Designing a minibinder against a betaproteobacterial transcriptional repressor

The target, a transcriptional repressor from Betaproteobacteria or one domain of it: MAFVYCMDEQRNYCFSLSRFPDEQRIEVMVRDQLVCKVDDVSMTLDGRTMRVALDSTVAARLDGESSYVIELNATEEDLLGVRAALQKIFEGRSGLRIVESGER

The starting binder, 84 residues long: MKKKEKKKKKLLIELKEIVKEVREEGPENPERFLERVLERLKKKKILKEDDFEVKIKRASTTSEDGSSFVLFFAFDDKESLLKK

Co-folded model of the target and the binder:
């Protein structure tokens, strides 16, 4: 299981992904209240940039936002932790793409 | 088998509740937010030596366009980390 929680304090907004043990679906939660379980999520981790794209149906079941760009100010060690958590969330799914440095 | 999985599910549910509770107490900078989450995790004794390691990492940025930043939590099974 894993839980990745993203917060924008200035906008009072949060976006999170989680996966329960033995669960096949990924749980998307926004604003700590709106939850949607999905089979996959399109996410790219490119260096220190996380890009998320949600289907319009999924976005409509949440708050309507379908695109996220999240910049990480993190050390290399922290990025390894983020990567590991995302890989656990996306285990058995194809939506996660990790871009090697220099391909940006 | 099922007992470990039930415990992991319960911990994830409690972690999500703690994060929600801390956020409802008001906007905070990422450092204070993480500290408060950690304090509540310790009070509820959710972090135990033999259950799993909670990797709590902070990543934040200030965007010129008001983009989001990340404060993340990652859980790993202690058994996979310790190799027994």
């Amino acid at each position: 299981m894993a839980f990745v929680y993203c917060m924008d304090e200035q906008r009072n907004y949060c976006f999170s992904l989680s996966r329960f043990p033995d669960e096949q679906r990924i749980e998307v939660m926004v604003r700590d209240q709106l939850v949607c379980k999905v089979d996959d999520v399109s996410m790219t981790l490119d260096g220190r940039t996380m890009r998320v794209a949600l289907d319009s149906t999924v976005a409509a079941r949440l708050d309507g936002e379908s695109s996220y760009v999240i910049e990480l100010n993190a050390t290399e060690e922290d990025l390894l932790g983020v990567r590991a958590a995302l890989q656990k969330i996306f285990e058995g799914r194809s939506g996660l793409r990790i871009v090697e440095s220099g391909e940006r | 088998m099922k007992k470990k999985e039930k415990k992991k599910k319960k911990l994830l549910i409690e972690l999500k509740e703690i994060v929600k509770e801390v956020r409802e107490e008001g906007p905070e900078n990422p450092e204070r937010f993480l500290e408060r989450v950690l304090e509540r995790l310790k009070k509820k004794k959710i972090l135990k030596e033999d259950d799993f390691e909670v990797k709590i990492k902070r990543a934040s940025t200030t965007s010129e366009d008001g983009s989001s930043f990340v404060l993340f939590f990652a859980f790993d099974d202690k058994e996979s980390l310790l190799k027994k």

At the site, the binder's second strand pairs with the target's first strand and rests against the target helix carrying Gly81, Val82 and Lys88. The binder's first helix covers target Met1, Phe3, Tyr5 and Phe20, with acidic Glu27 and Asp32 nearby, while its first strand runs beside target Glu71 to Ala74. All structures and binding outcomes here are computed predictions, unsupported by any affinity measurement.

Round 1. What do the binder replacements K8M, S68N, F72V and F73L do?

Prediction: The variant is predicted to bind about as well as the starting design, which stays in place. On the binder's second strand, Val72 keeps target Val4 and Val82 but loses Gly81, and Leu73 only grazes target Phe3. Binder Met8 gives up target Pro21, while Asn68 settles against target Asp8. The gains and losses may cancel.

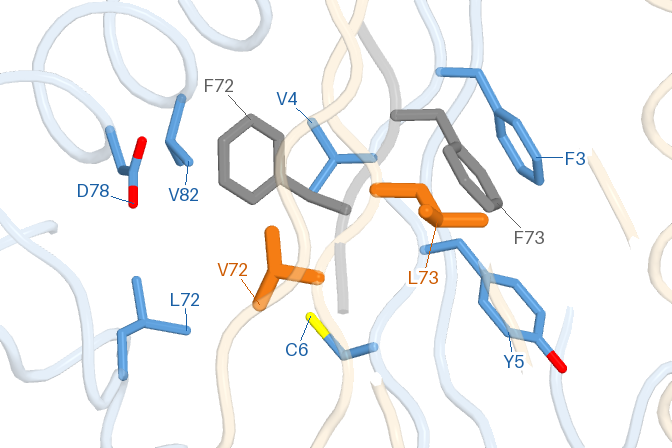
F72V and F73L near target Phe3, Val4 and Val82, with old side chains gray, new ones orange and target residues blue. Here and below, any dashes link polar atoms that lie close in one sampled model; a bond that most other predictions lack is treated as absent in the text.

Round 2. How does the starting design fare with L12R, V19I, N29Q and F69Y?

Prediction: It is predicted to bind worse, with no reliable placement on the target. Binder Leu12 normally nestles among target Met1, Phe3 and Phe20. A charged arginine plausibly suits that greasy patch poorly, though the other replacements may contribute.

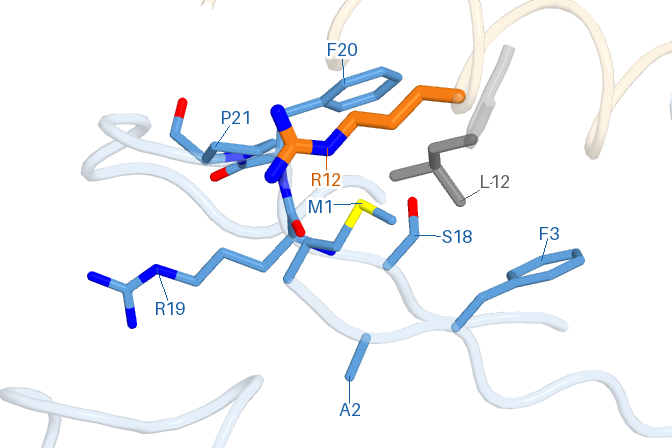
L12R, laid onto the earlier pose, near target Met1, Phe3 and Phe20.

Round 3. What follows from K9R, A59I, F73L and F75V?

Prediction: This variant is predicted to bind better and becomes the best design so far. Binder Arg9 keeps target Phe20 and Pro21 and adds a salt bridge to Glu23, despite the target's nearby Lys37. The larger Ile59 trades target Leu72 for Asp78 and Val82. Binder Leu73 and Val75 form backbone hydrogen bonds with target Phe3 and Met1, as does binder Thr62 with target Glu71, so longer strand pairing may be part of the gain.

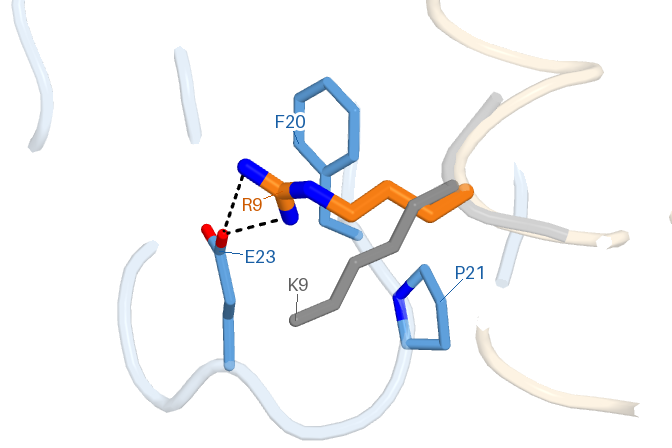
K9R beside target Phe20, Pro21 and Glu23.

Round 4. What happens when that design takes R9G, R23E and F33Y?

Prediction: It is predicted to bind far worse, and its position becomes uncertain. Glycine removes the side chain that pairs with target Glu23. Binder Arg23 bonds to target Asn12 and Asp32, and a glutamate there would probably repel the aspartate.

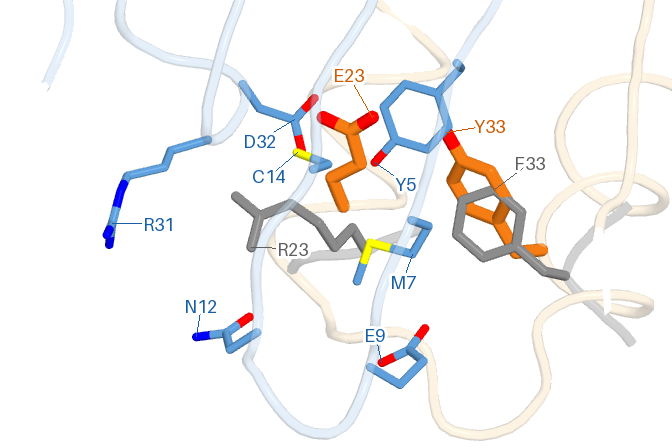
R23E and F33Y, laid onto the earlier pose, near target Tyr5, Asn12 and Asp32.

Round 5. How do I13Q, K57Y, S67Y and V75Y affect the best design so far?

Prediction: The result is predicted to bind worse. Binder Tyr57 touches target Gly81 but forfeits the salt bridge to Asp78. Binder Tyr67 and Tyr75 lose backbone hydrogen bonds to target Glu9 and Met1, while Gln13 still meets target Phe20. Bulky rings may hinder the close approach of the two backbones.

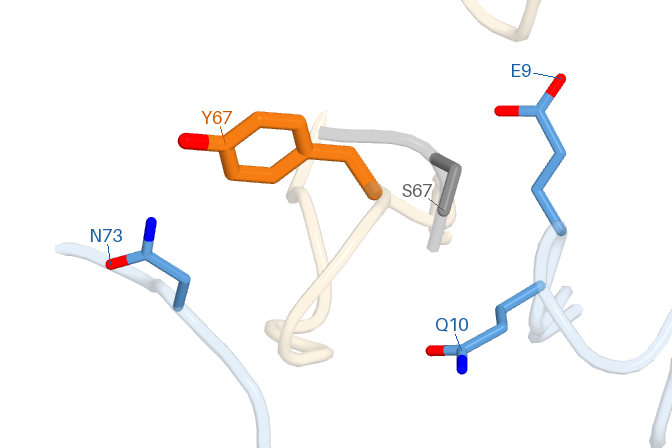
S67Y near target Glu9, Gln10 and Asn73.

Round 6. What is the effect of R9E, L12E, R23W and L73G?

Prediction: This combination is predicted to bind far worse and yields no trustworthy complex. It removes the arginines that pair with target Glu23 and Asp32 and puts an acid where binder Leu12 covers a hydrophobic patch. A flexible glycine at binder position 73 may also loosen the strand beside target Phe3.

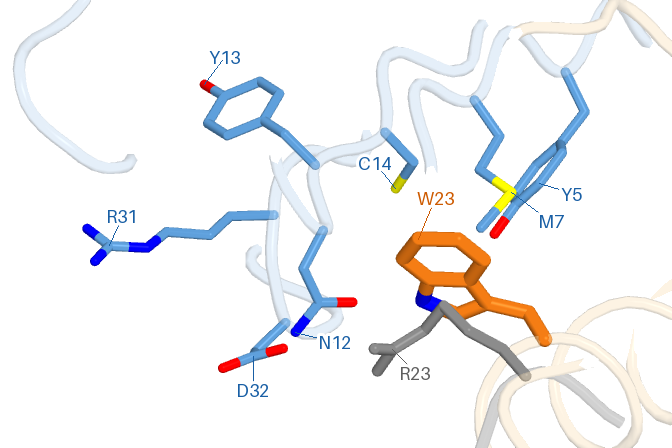
R23W near target Met7, Asn12, Cys14 and Asp32.

Round 7. Where do K20P, D65S and F72V lead?

Prediction: They give a variant predicted to bind far worse. The contacts explain little: binder Pro20 still meets target Asp32, Ser65 bonds to target Gln10, and Val72 keeps target Val82 while losing Gly81 and Ala85. Since F72V is also in the neutral first round, a proline straining the binder's first helix is the likelier cause.

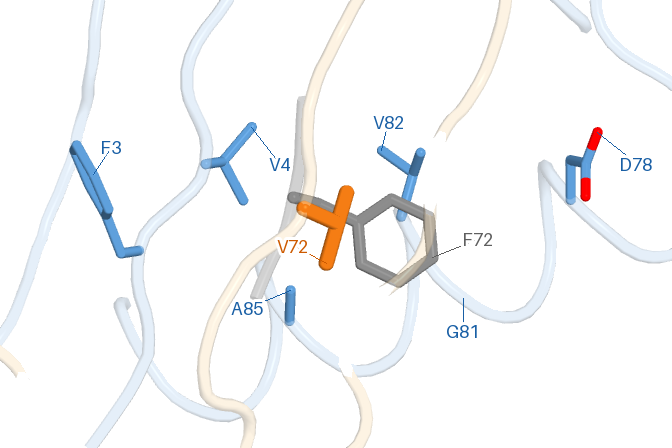
F72V near target Gly81, Val82 and Ala85.

Round 8. What comes of K8F, L11A, K16G and R23M?

Prediction: The design is predicted to bind far worse, without a dependable docking position. Binder Lys16 and Arg23 supply salt bridges to target Glu27 and Asp32 and hydrogen bonds to target Ser18 and Asn12. Glycine and methionine cannot stand in for those charged groups, and binder Ala11 offers target Met1 less surface than leucine does.

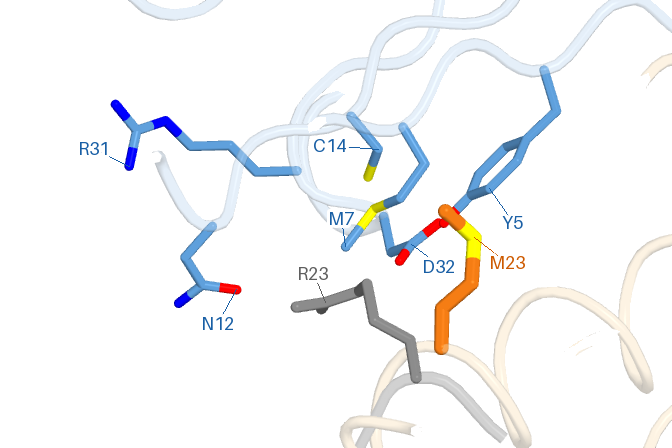
R23M, laid onto the earlier pose, near target Asn12, Cys14 and Asp32.

Round 9. How does a variant with R9Q, T61I, F72I and D76F compare?

Prediction: It is predicted to bind far worse than the best design so far. Its new contacts cannot be read reliably, but it lacks the charges with which binder Arg9 and Asp76 pair with target Glu23 and Lys88. Losing both may destabilize the interface.

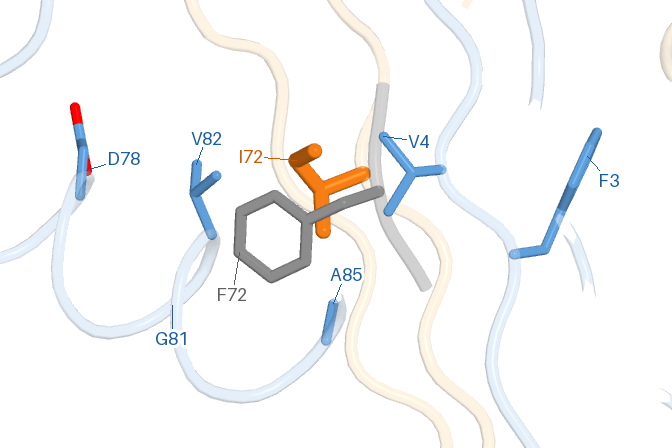
F72I near target Val4, Gly81, Val82 and Ala85.

Round 10. What do V19I, S60N and T62K change?

Prediction: The variant is predicted to bind better, and all three replacements carry forward. Binder Ile19, one carbon larger than valine, reaches target Phe3 as well as Tyr5. Binder Asn60 and Lys62 preserve the backbone bonds to target Asn73 and Glu71, and the lysine also leans on target Leu72. Fuller packing around intact backbone pairing may account for the gain.

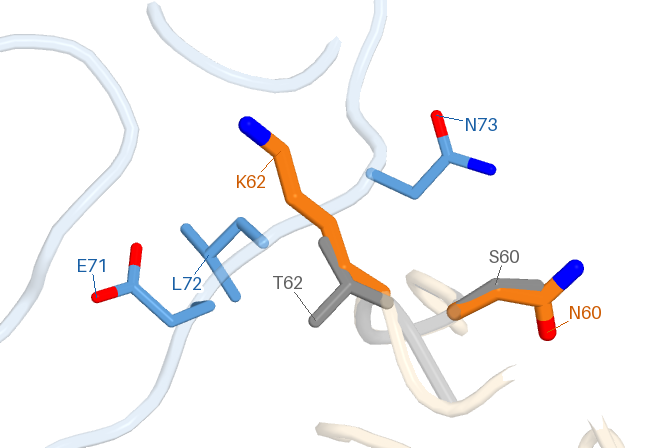
T62K and S60N beside target Glu71, Leu72 and Asn73.

Round 11. How does this design respond to P27E, V70K, L71F and F72L?

Prediction: It is predicted to bind worse. The binder shifts, and its second strand appears to slip by one residue: Lys70 and Leu72 take over the backbone bonds to target Met7 and Tyr5 from binder positions 69 and 71. Binder Lys70 gains a salt bridge to target Glu9, but the binder's loop loses hydrogen bonds to target Glu71, Gln10 and Glu9, which may outweigh it.

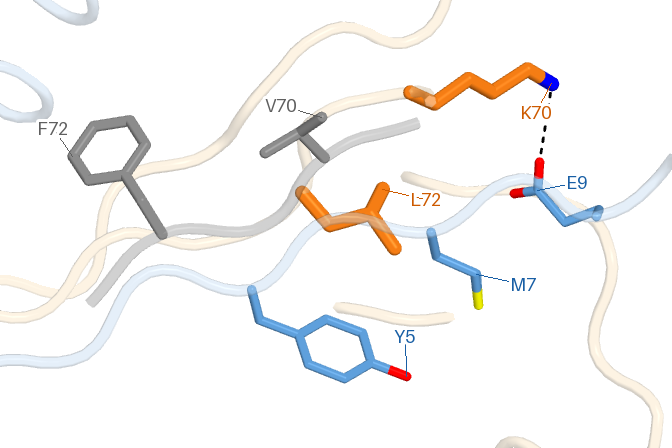
F72L and V70K near target Tyr5, Met7 and Glu9, with the old binder laid onto the new pose.

Round 12. What about K20G, K57G, F69S and F72M?

Prediction: With these, the design is predicted to bind far worse. Binder Ser69 loses the packing and backbone bond to target Met7, and Gly20 lets go of target Asp32. The binder changes position, its Met72 meeting target Cys6 and Leu72 instead of the target helix. The original strand side chains probably help hold the alignment.

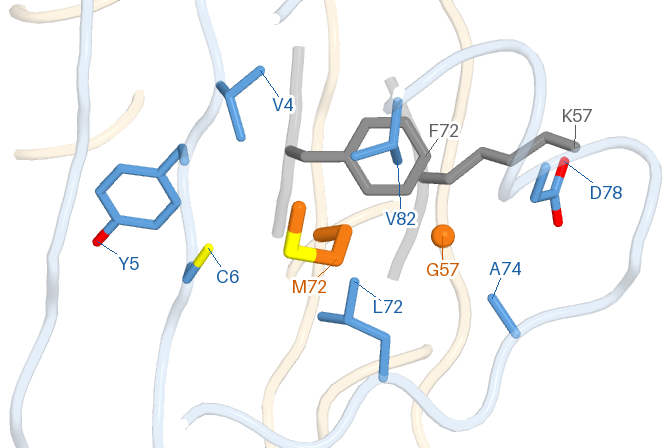
F72M and K57G near target Cys6, Leu72, Asp78 and Val82, with the old binder laid onto the new pose.

Round 13. What results from K16R, K20A, F72V and A74N?

Prediction: This variant is predicted to bind better and is now the best design so far. Binder Arg16 keeps the lysine's contacts, including target Ser18 and Glu27, and adds target Phe20, while Ala20 still touches target Asp32. Binder Val72 again gives up target Gly81 and Ala85, but now Asn74 hydrogen-bonds to the backbone of both and to target Lys88. The asparagine may thus compensate for the missing ring.

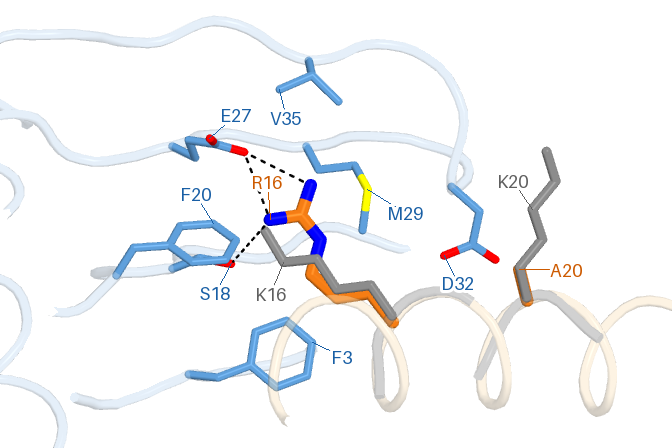
K16R and K20A near target Ser18, Phe20, Glu27 and Asp32.

Round 14. What happens with E5L, I19V, A20K and S67G?

Prediction: The design is predicted to bind worse. Binder Leu5 removes a like-charge encounter with target Asp22, but Val19 no longer reaches target Phe3, and Gly67 loses its backbone bond to target Glu9. Neighboring binder Ser68 also loses its bond to target Met7, suggesting a looser loop.

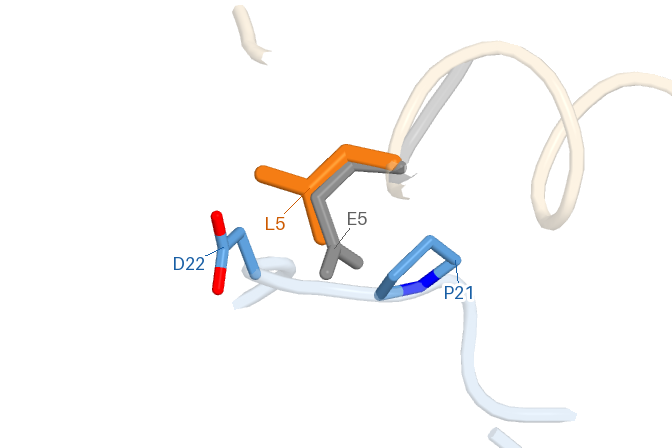
E5L beside target Pro21 and Asp22.

Round 15. How do L12F, R16L and L73Y play out?

Prediction: The variant carrying them is predicted to bind far worse. Binder Phe12 and Tyr73 retain their predecessors' contacts, but Leu16 keeps only target Phe3, dropping the bonds to target Ser18 and Glu27. Binder Lys8 also parts from target Met1 and Pro21. Added hydrophobic bulk seems a poor exchange for these interactions.

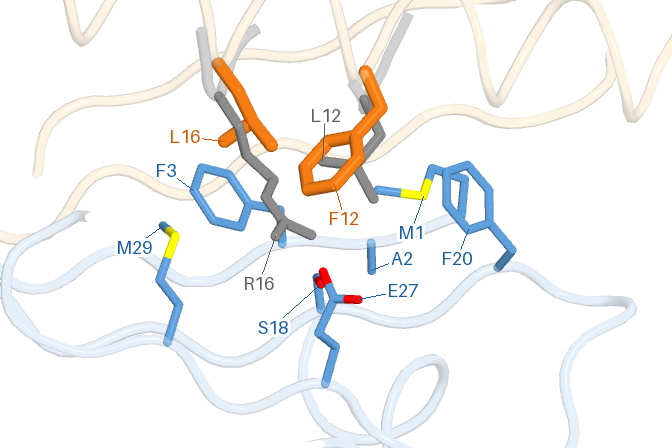
L12F and R16L near target Phe3, Ser18, Phe20 and Glu27.

Round 16. What do A20Y, P27R, K62V and F69N bring?

Prediction: The result is predicted to bind far worse. Binder Tyr20 and Asn69 gain hydrogen bonds to target Gln33 and Glu9, but Val62 loses its backbone pairing with target Glu71. Binder Arg16 also leaves target Met29, and Arg23 leaves target Cys14 and Arg31. The new polar contacts apparently do not repay these losses.

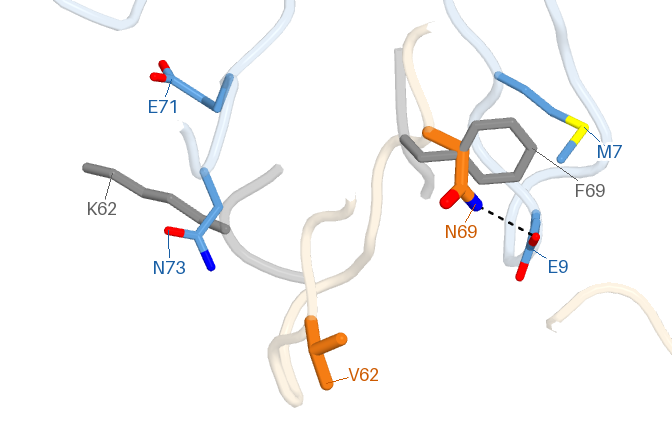
F69N and K62V near target Met7, Glu9, Glu71 and Asn73.

Round 17. How does the best design so far take M1R, F33M, L73Q and D76E?

Prediction: It is predicted to bind far worse. Local contacts do not show why, since binder Gln73 still pairs with target Phe3 and Glu76 with target Lys88. Farther away, binder Arg16 loses target Ser18 and Phe20, and Ala20 loses target Asp32, hinting at a less snug first helix.

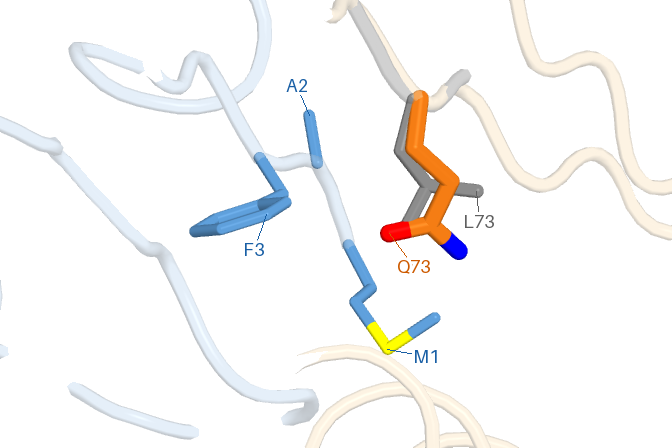
L73Q beside target Met1, Ala2 and Phe3.

Round 18. What is the outcome of K8V, L12M, I19N and T61N?

Prediction: This variant is predicted to bind far worse, and no convincing bound arrangement emerges. A polar asparagine replaces binder Ile19, which rests on target Phe3 and Tyr5, while two binder side chains covering target Met1 also change. Disturbed hydrophobic packing is a plausible reason.

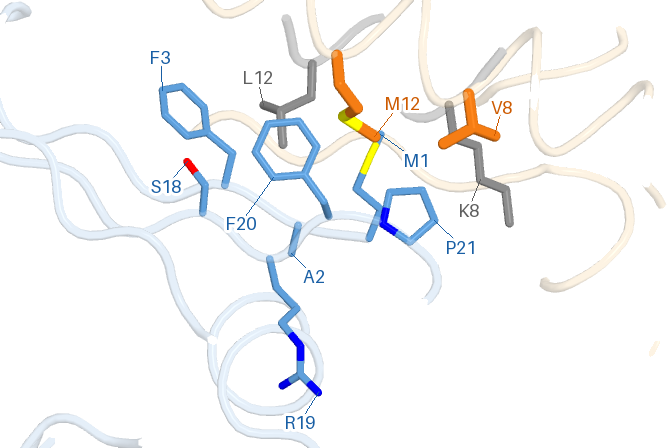
L12M and K8V, laid onto the earlier pose, near target Met1, Phe3, Phe20 and Pro21.

The best design overall comes from round 13 and is predicted to bind far better than the start, with a confidently modelled interface. It carries K9R, A59I, F73L and F75V from round 3, V19I, S60N and T62K from round 10, and K16R, K20A, F72V and A74N from round 13.

Its sequence: MKKKEKKKRKLLIELREIIAEVREEGPENPERFLERVLERLKKKKILKEDDFEVKIKRINTKSEDGSSFVLVLNVDDKESLLKK

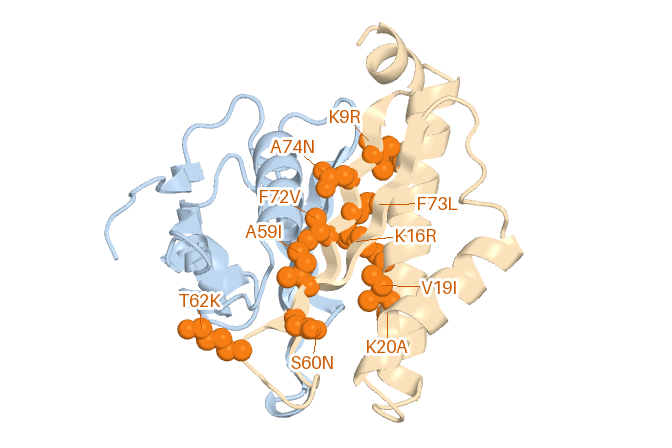
The whole final complex, with the target pale blue, the binder pale orange and side chains that differ from the start as orange spheres.

Because replacements always come in groups, the preferences of single positions are inferences. On the binder's first helix, the predictions favor hydrophobic Leu12, Ile13, Leu15 and Ile19 over the patch formed by target Met1, Phe3, Tyr5 and Phe20. Around it they favor long, positive side chains, with binder Arg9, Arg16 and Arg23 pairing with target Glu23, Glu27 and Asp32.

Along the second strand, they favor binder Phe69, Leu71, Leu73 and Val75, hydrophobic residues whose backbones pair with target Met7, Tyr5, Phe3 and Met1. Facing the target helix, a small binder Val72 suffices alongside the hydrogen-bonding Asn74 and an acidic Asp76 for target Lys88. Binder positions 60, 62 and 67 add backbone bonds to target Asn73, Glu71 and Glu9.

The predictions disfavor removing or reversing the three positive charges, putting charged or polar residues at binder positions 12 and 19, and introducing glycine or proline into the first helix. They also disfavor changes that shift the strand pairing or detach the loop before it, even when those changes create new contacts.